Fitting a minibinder to a carbohydrate kinase domain

The target is a carbohydrate kinase FGGY N-terminal domain-containing protein from Paracoccaceae, and the sequence here may be just one domain of it. The binding site combines an exposed strand with neighboring loops and a largely hydrophobic helical surface.

Target sequence: MSSFAGIDLGSSGIKIALVDEEGTCLATASRRSQVDIPRPGWSQQDPEQWWALTKDIFDELAAGHPEIMAGLSGVSLSGHMLGQVLLDENDRPTTPCMLWNDQRSLAECDELLERVPDIGWRTNGQPDPGLTAPKLLWLVVS

Starting minibinder, 65 residues: LRRRIKRGDKLISLNGETFRDSDGKIVSYSHIIRLTDDGFHVRPLSSDPDADFSNFEDLLNEIFR

Folding the sequences together gives this model.
Amino acid sequence: MSSFAGIDLGSSGIKIALVDEEGTCLATASRRSQVDIPRPGWSQQDPEQWWALTKDIFDELAAGHPEIMAGLSGVSLSGHMLGQVLLDENDRPTTPCMLWNDQRSLAECDELLERVPDIGWRTNGQPDPGLTAPKLLWLVVS
Amino acid sequence: LRRRIKRGDKLISLNGETFRDSDGKIVSYSHIIRLTDDGFHVRPLSSDPDADFSNFEDLLNEIFR
Repeated sequence: MSSFAGIDLGSSGIKIALVDEEGTCLATASRRSQVDIPRPGWSQQDPEQWWALTKDIFDELAAGHPEIMAGLSGVSLSGHMLGQVLLDENDRPTTPCMLWNDQRSLAECDELLERVPDIGWRTNGQPDPGLTAPKLLWLVVS
Repeated sequence: LRRRIKRGDKLISLNGETFRDSDGKIVSYSHIIRLTDDGFHVRPLSSDPDADFSNFEDLLNEIFR
């Protein structure tokens, strides 16, 4: 029998559901995660936390549901809306992930509007500190 | 220095962000942005042969020139 894992990466926690081919939930497990707020307006997480918690959840599911896990035929991932992860050439995270509600790149949003007046059309919305371009500009300006 | 992006770095962005392709269509793809000698290059995280990031790629390179 085939089973499938759906991973929901959220900023407050990570949840894994094991489902069958029809989508019926066979088992779930989760872990809470922590958001780091080193300064007012900053909101970030270490991607290594996501990996460690995900492994813990799979270990729990393997211990509790070995037959379901033995039939695992696929894994899908969703979540971390507007999350961006910076990796070096060795696929290691180099900075914490700035979350969707991180506000540090507000000034960069204003700069983008001034420099690229049609940016709202090109990116389907006004610059927002949760989006890639402002975060990337912040990362470049050291 | 820890805020700088270096040659060979990549940024992975998951779903939720939208932008317009070269035809003006609104699209949303998980993507990888690489900093190379030639500038920023954007490609889909999945193998979607129809994904068009040229407008977004141009935008990034305009911002950082």

At the start, the binder's first strand makes backbone hydrogen bonds with target V85 and L87. Its second strand reaches target R122, N124 and T132, and its helix covers a patch that includes target L112, L136 and V140. All structures and effects on binding described here are computed, not measured. Each round mutates the binder, starting from the best design so far, and is judged against that design.

What does E17->K do in the binder's second strand? It ranks lower and is dropped. The glutamate lies against target L131 and T132, hydrogen bonding to both the side chain and backbone of T132. With lysine, the binder cannot be placed reliably. A likely reason is that the lysine side chain cannot accept hydrogen bonds as glutamate does.

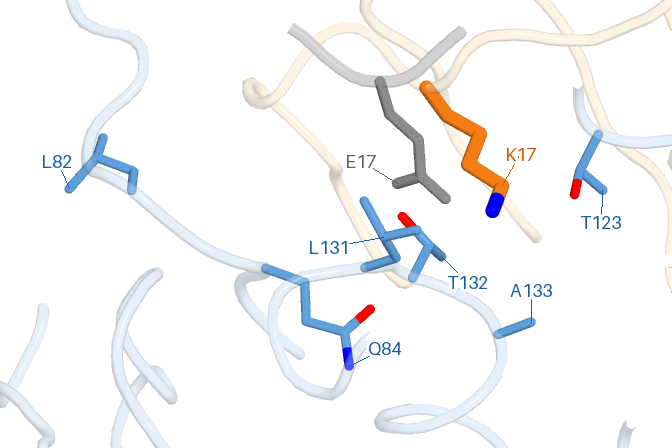
E17->K near target Q84, L131 and T132, with the old side chain in gray, the new one in orange and target residues in blue. These views use one predicted model apiece and draw its polar contacts as dashes; the text follows the consensus of the predictions, so the two can differ.

How about F19->M in the second strand, with L60->R and I63->T in the helix? Predicted binding is sharply reduced, and none is kept. Binder F19 only grazes the target, while L60 rests on target L136 and I63 on target L112. The mutant has no dependable bound structure. Putting charged and polar groups on a hydrophobic patch could explain this, though the mutations cannot be judged separately.

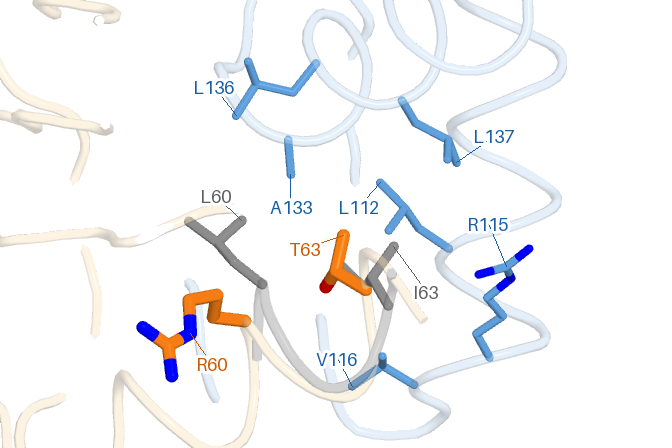
I63->T and L60->R beside target L112, R115, A133 and L136.

What if L11->V in the first strand comes with E17->L and L60->F? The design is far inferior by the score and is discarded. Again, no convincing complex emerges. The original residues meet target Q84, T132 and L136, respectively. Leucine cannot make the side-chain hydrogen bonds of binder E17, which may contribute, as may the size changes at the other positions.

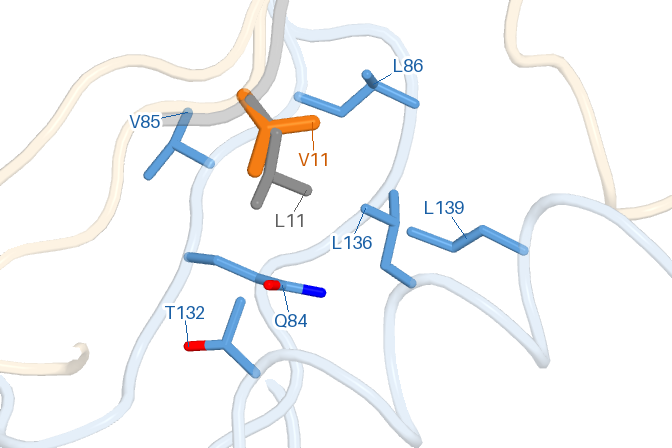
L11->V beside target Q84, L86 and L136.

And L11->F alone? The modelled interface improves, and the mutation is kept. Where leucine leans on target Q84, phenylalanine also reaches target V85, L86, M98, T132, K135, L136 and L139. Nearby, binder S13 gains hydrogen bonds to target Q84 and T132. The larger ring appears to fill a pocket between the target's strand and helix.

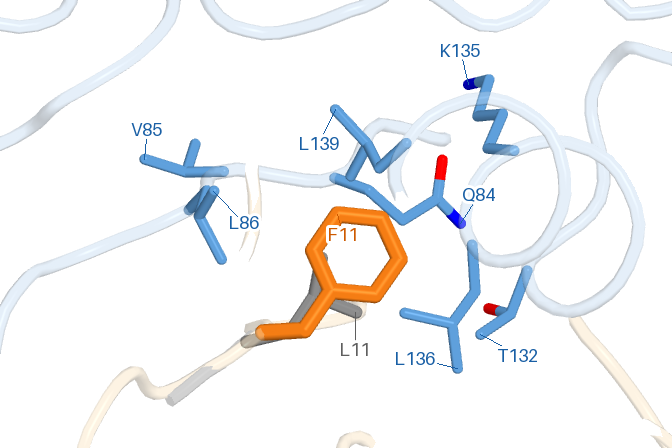
L11->F among target Q84, L86, K135, L136 and L139.

What happens next door with I12->V? Predicted binding is essentially unchanged, so isoleucine stays. Both residues make a backbone hydrogen bond with target V85 and lie against target L87, suggesting that isoleucine's extra carbon adds little.

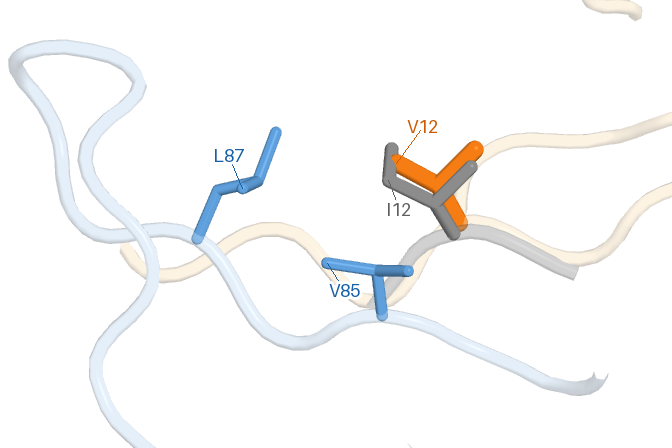
I12->V beside target V85 and L87.

How do G8->R, D9->E and L14->I fare, in and just after the first strand? Together they rank lower and are set aside. Binder R8 meets target E89, E9 extends to target L87, and I14 adds a backbone bond to target L82. However, binder R4 loses its hold on target L139, and binder F11 loses target M98. The new contacts may come at the expense of a better fit elsewhere.

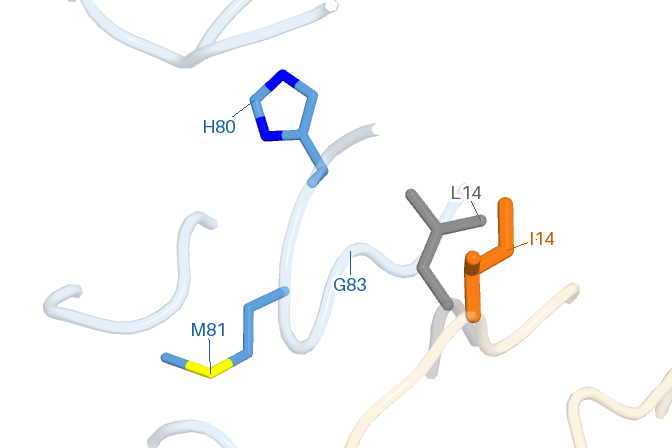
L14->I near target H80, M81 and G83.

What comes of I33->V in the fourth strand? It is predicted to be helpful and joins the best design so far. Isoleucine sits against target L136, whereas valine only brushes it and T132. The gains lie elsewhere: binder L14 meets target L82, and binder N15 and H31 hydrogen bond to the target's G130 backbone and T132, respectively. The smaller side chain may let its surroundings settle closer.

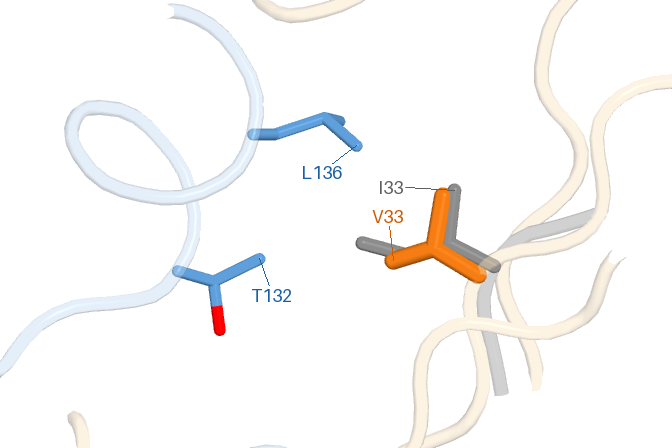
I33->V beside target T132 and L136.

Does I63->L in the helix make a difference? It ranks about the same and is not adopted. Leucine keeps the contact with target L112 and the backbone hydrogen bond to target R115, and now rests against R115 too. Either hydrophobic shape seems to suit this spot.

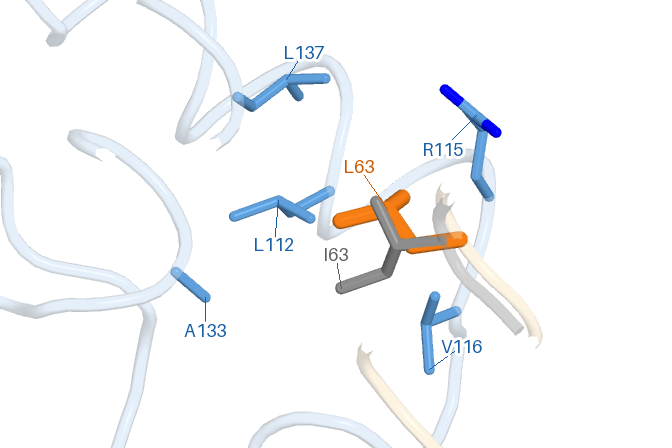
I63->L near target L112, R115 and V116.

What about combining I12->V, L60->R and, in the fifth strand, F40->W? The modelled interface deteriorates, so the set is dropped. Binder V12 keeps the same contacts, and W40 reaches target V140 as well as L136. Binder R60, though, only skims target A133 and L136, where leucine sat snugly. Charge on that nonpolar surface is a plausible cause, but tryptophan's bulk could also matter.

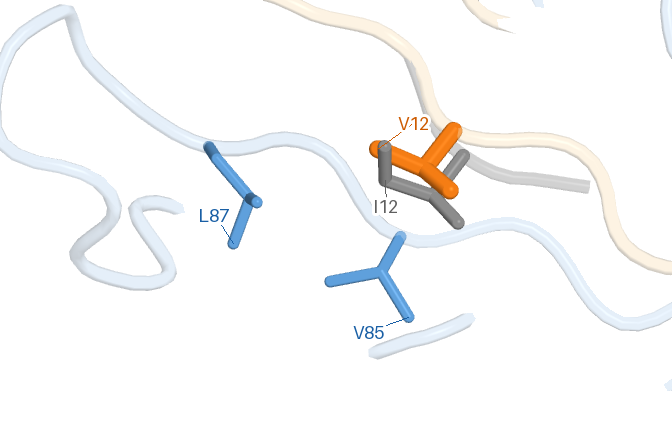
I12->V next to target V85 and L87.

Where do G8->Y, I12->L and L60->F lead? This combination ranks lower and is left behind. Binder Y8 hardly reaches target E89, L12 preserves the strand pairing, and F60 adds target T132 to its contacts. Hydrogen bonds shift elsewhere, with binder N15 losing target G130 and binder T18 trading target N124 for the T123 backbone. Added bulk may be nudging the binder, though no single mutation can be blamed.

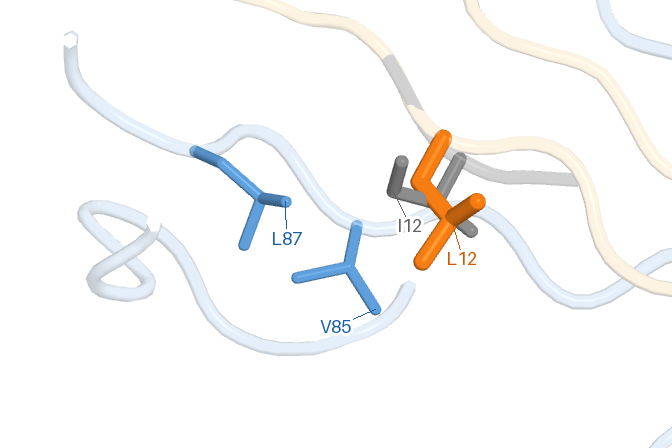
I12->L next to target V85 and L87.

How does the first strand take D9->S? The mutation is predicted to be harmless but brings no gain, so aspartate remains. Aspartate rests on target L86, while serine only grazes it and L87. That contact appears dispensable in this design.

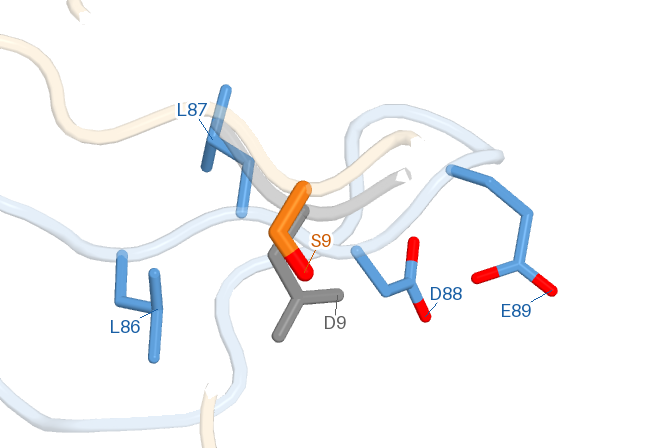
D9->S near target L86, L87, D88 and E89.

What does N15->H do in the loop after that strand? Predicted binding is reduced, and asparagine stays. Asparagine hydrogen bonds to the backbone of target G83 and G130. Histidine instead lies against target M81 and makes a backbone bond with target L82, while binder S13 loses its bond to target T132. The small amide probably fits these target loops better than a ring.

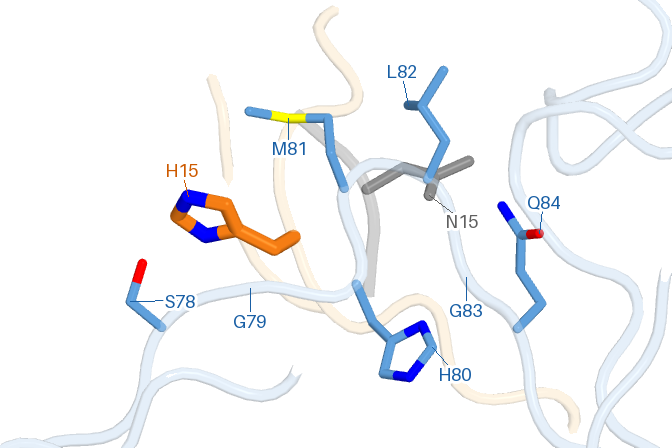
N15->H beside target M81, L82 and G83.

What follows from I12->D and F19->S, with F64->Y near the helix's end? The design ranks far lower and is rejected. The old residues touch target L87, T123 and the L136, L137 and V140 patch, respectively, and the mutant has no trustworthy placement. Each mutation makes a hydrophobic contact more polar, and aspartate is also a poor strand former, which might upset the backbone pairing.

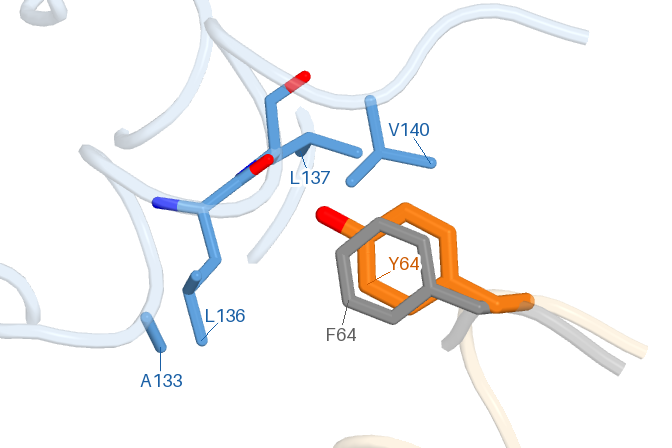
F64->Y near target A133, L136, L137 and V140.

And F64->Y by itself? Predicted binding is about unchanged, and phenylalanine stays. Tyrosine gives up close contact with target L136, L137 and V140, merely brushing V140 and R115. This points to I12->D, F19->S or the combination as the source of the previous round's loss.

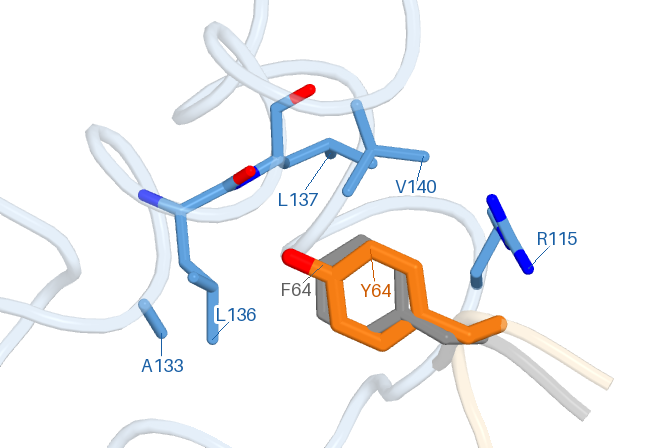
F64->Y beside target R115, L136, L137 and V140.

Does L1->Q, at the binder's very start, matter? It is superior by the score and is carried forward. Neither residue holds a steady contact with the target, so the effect seems indirect. Binder R2 gains a salt bridge to target E108, lies against target W138 and hydrogen bonds to its backbone, while binder R4 releases target L139. The contacts do not reveal why glutamine prompts this shift.

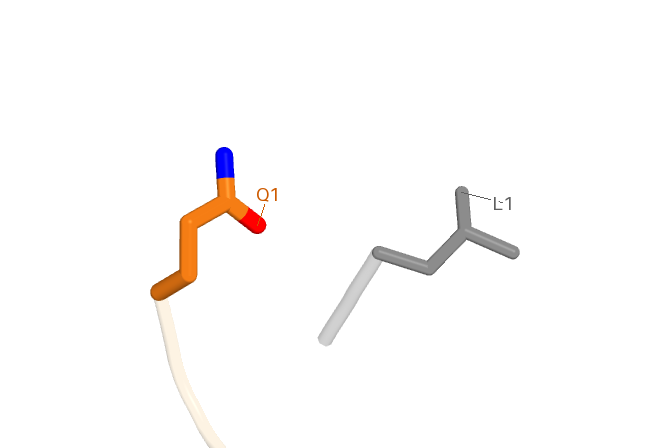
L1->Q with the old binder laid onto the new pose, and no target residue close enough to draw.

What is the effect of D9->Q? It is predicted to be strongly harmful and is not kept. Glutamine retains target L86, adds target L87 and hydrogen bonds to target T94. Meanwhile, binder R2 loses its new links to target E108 and W138. That loss may outweigh the local gains, although it does not clearly explain so large a drop.

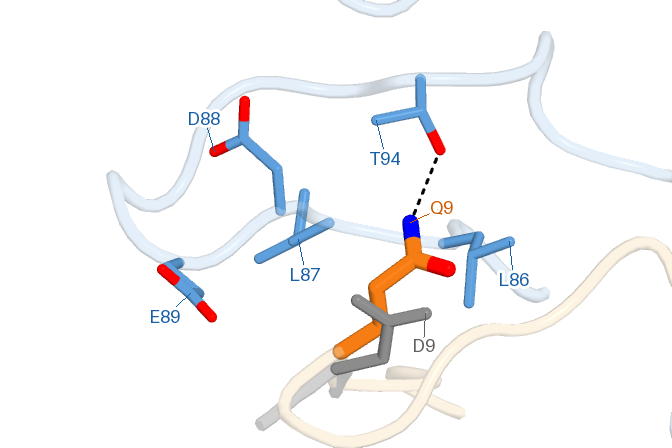
D9->Q near target L86, L87 and T94.

What if D9->Q comes with T18->S in the second strand and H31->F in the fourth? Predicted binding is improved, and all three are adopted. Binder Q9 again lies on target L86 and L87. Binder S18 and F31 replace hydrogen bonds with simple packing, at target N124 and T132, respectively. Binder E17 gains a hydrogen bond to target Q84, and this time binder R2 keeps its salt bridge. One or both companions apparently offset or alter the effect of glutamine.

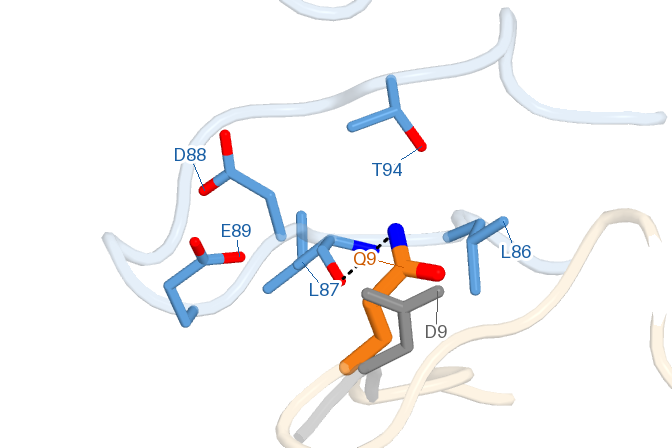
D9->Q beside target L86, L87, E89 and T94.

How does I12->V fare with E62->K and F64->L in the helix? The design ranks higher, and the set is kept. Valine preserves the strand contacts. Binder K62 gives up glutamate's salt bridge to target R122 and sits near that like charge, but it touches target V116 and makes a backbone hydrogen bond to target R115. Binder L64 retains only target V140, while binder V33 closes in on target L136. The helix may be settling differently, but the contacts do not clearly explain the gain or assign it to one mutation.

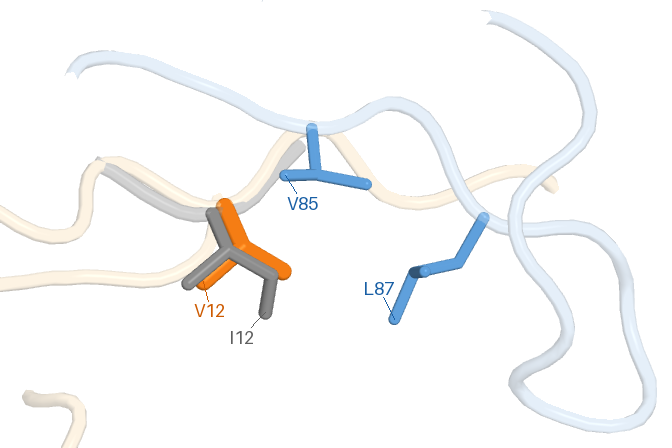
I12->V alongside target V85 and L87.

That design is the overall best and ranks far higher than the start, with a confidently predicted interface. It carries L1->Q, D9->Q, L11->F, I12->V, T18->S, H31->F, I33->V, E62->K and F64->L.

Final sequence: QRRRIKRGQKFVSLNGESFRDSDGKIVSYSFIVRLTDDGFHVRPLSSDPDADFSNFEDLLNKILR

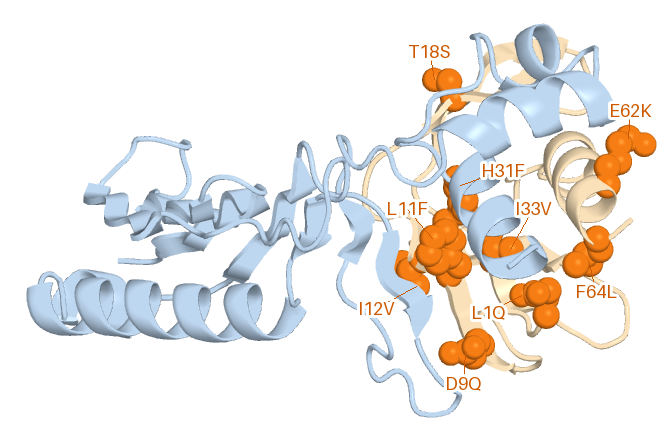
The final complex, with the target in pale blue, the binder in pale orange and side chains that differ from the start as orange spheres.

For this target, the predictions favor a binder whose positions 10, 12 and 14 pair through their backbones with target L87, V85 and G83. Along that binder strand, they favor phenylalanine at 11 to fill the adjoining pocket, and isoleucine or valine at 12. Just beyond it, they prefer the hydrogen-bonding side chains of binder N15 and E17, the latter engaging target Q84 and T132.

Against the target's helices, the favored designs present hydrophobic binder residues at 40, 59, 60 and 63, with a compact valine at 33. Binder position 63 accepts leucine or isoleucine, 64 tolerates some variety, and glutamine at 1 seems to help indirectly. The predictions argue against lysine at 17 and histidine at 15. They also caution against arginine or phenylalanine at 60 and polar replacements at 12, 19 and 63, though these appear only in combinations. Glutamine at binder position 9 belongs to a higher-ranking design only alongside other mutations, so any added contact is best weighed against what shifts elsewhere in the interface.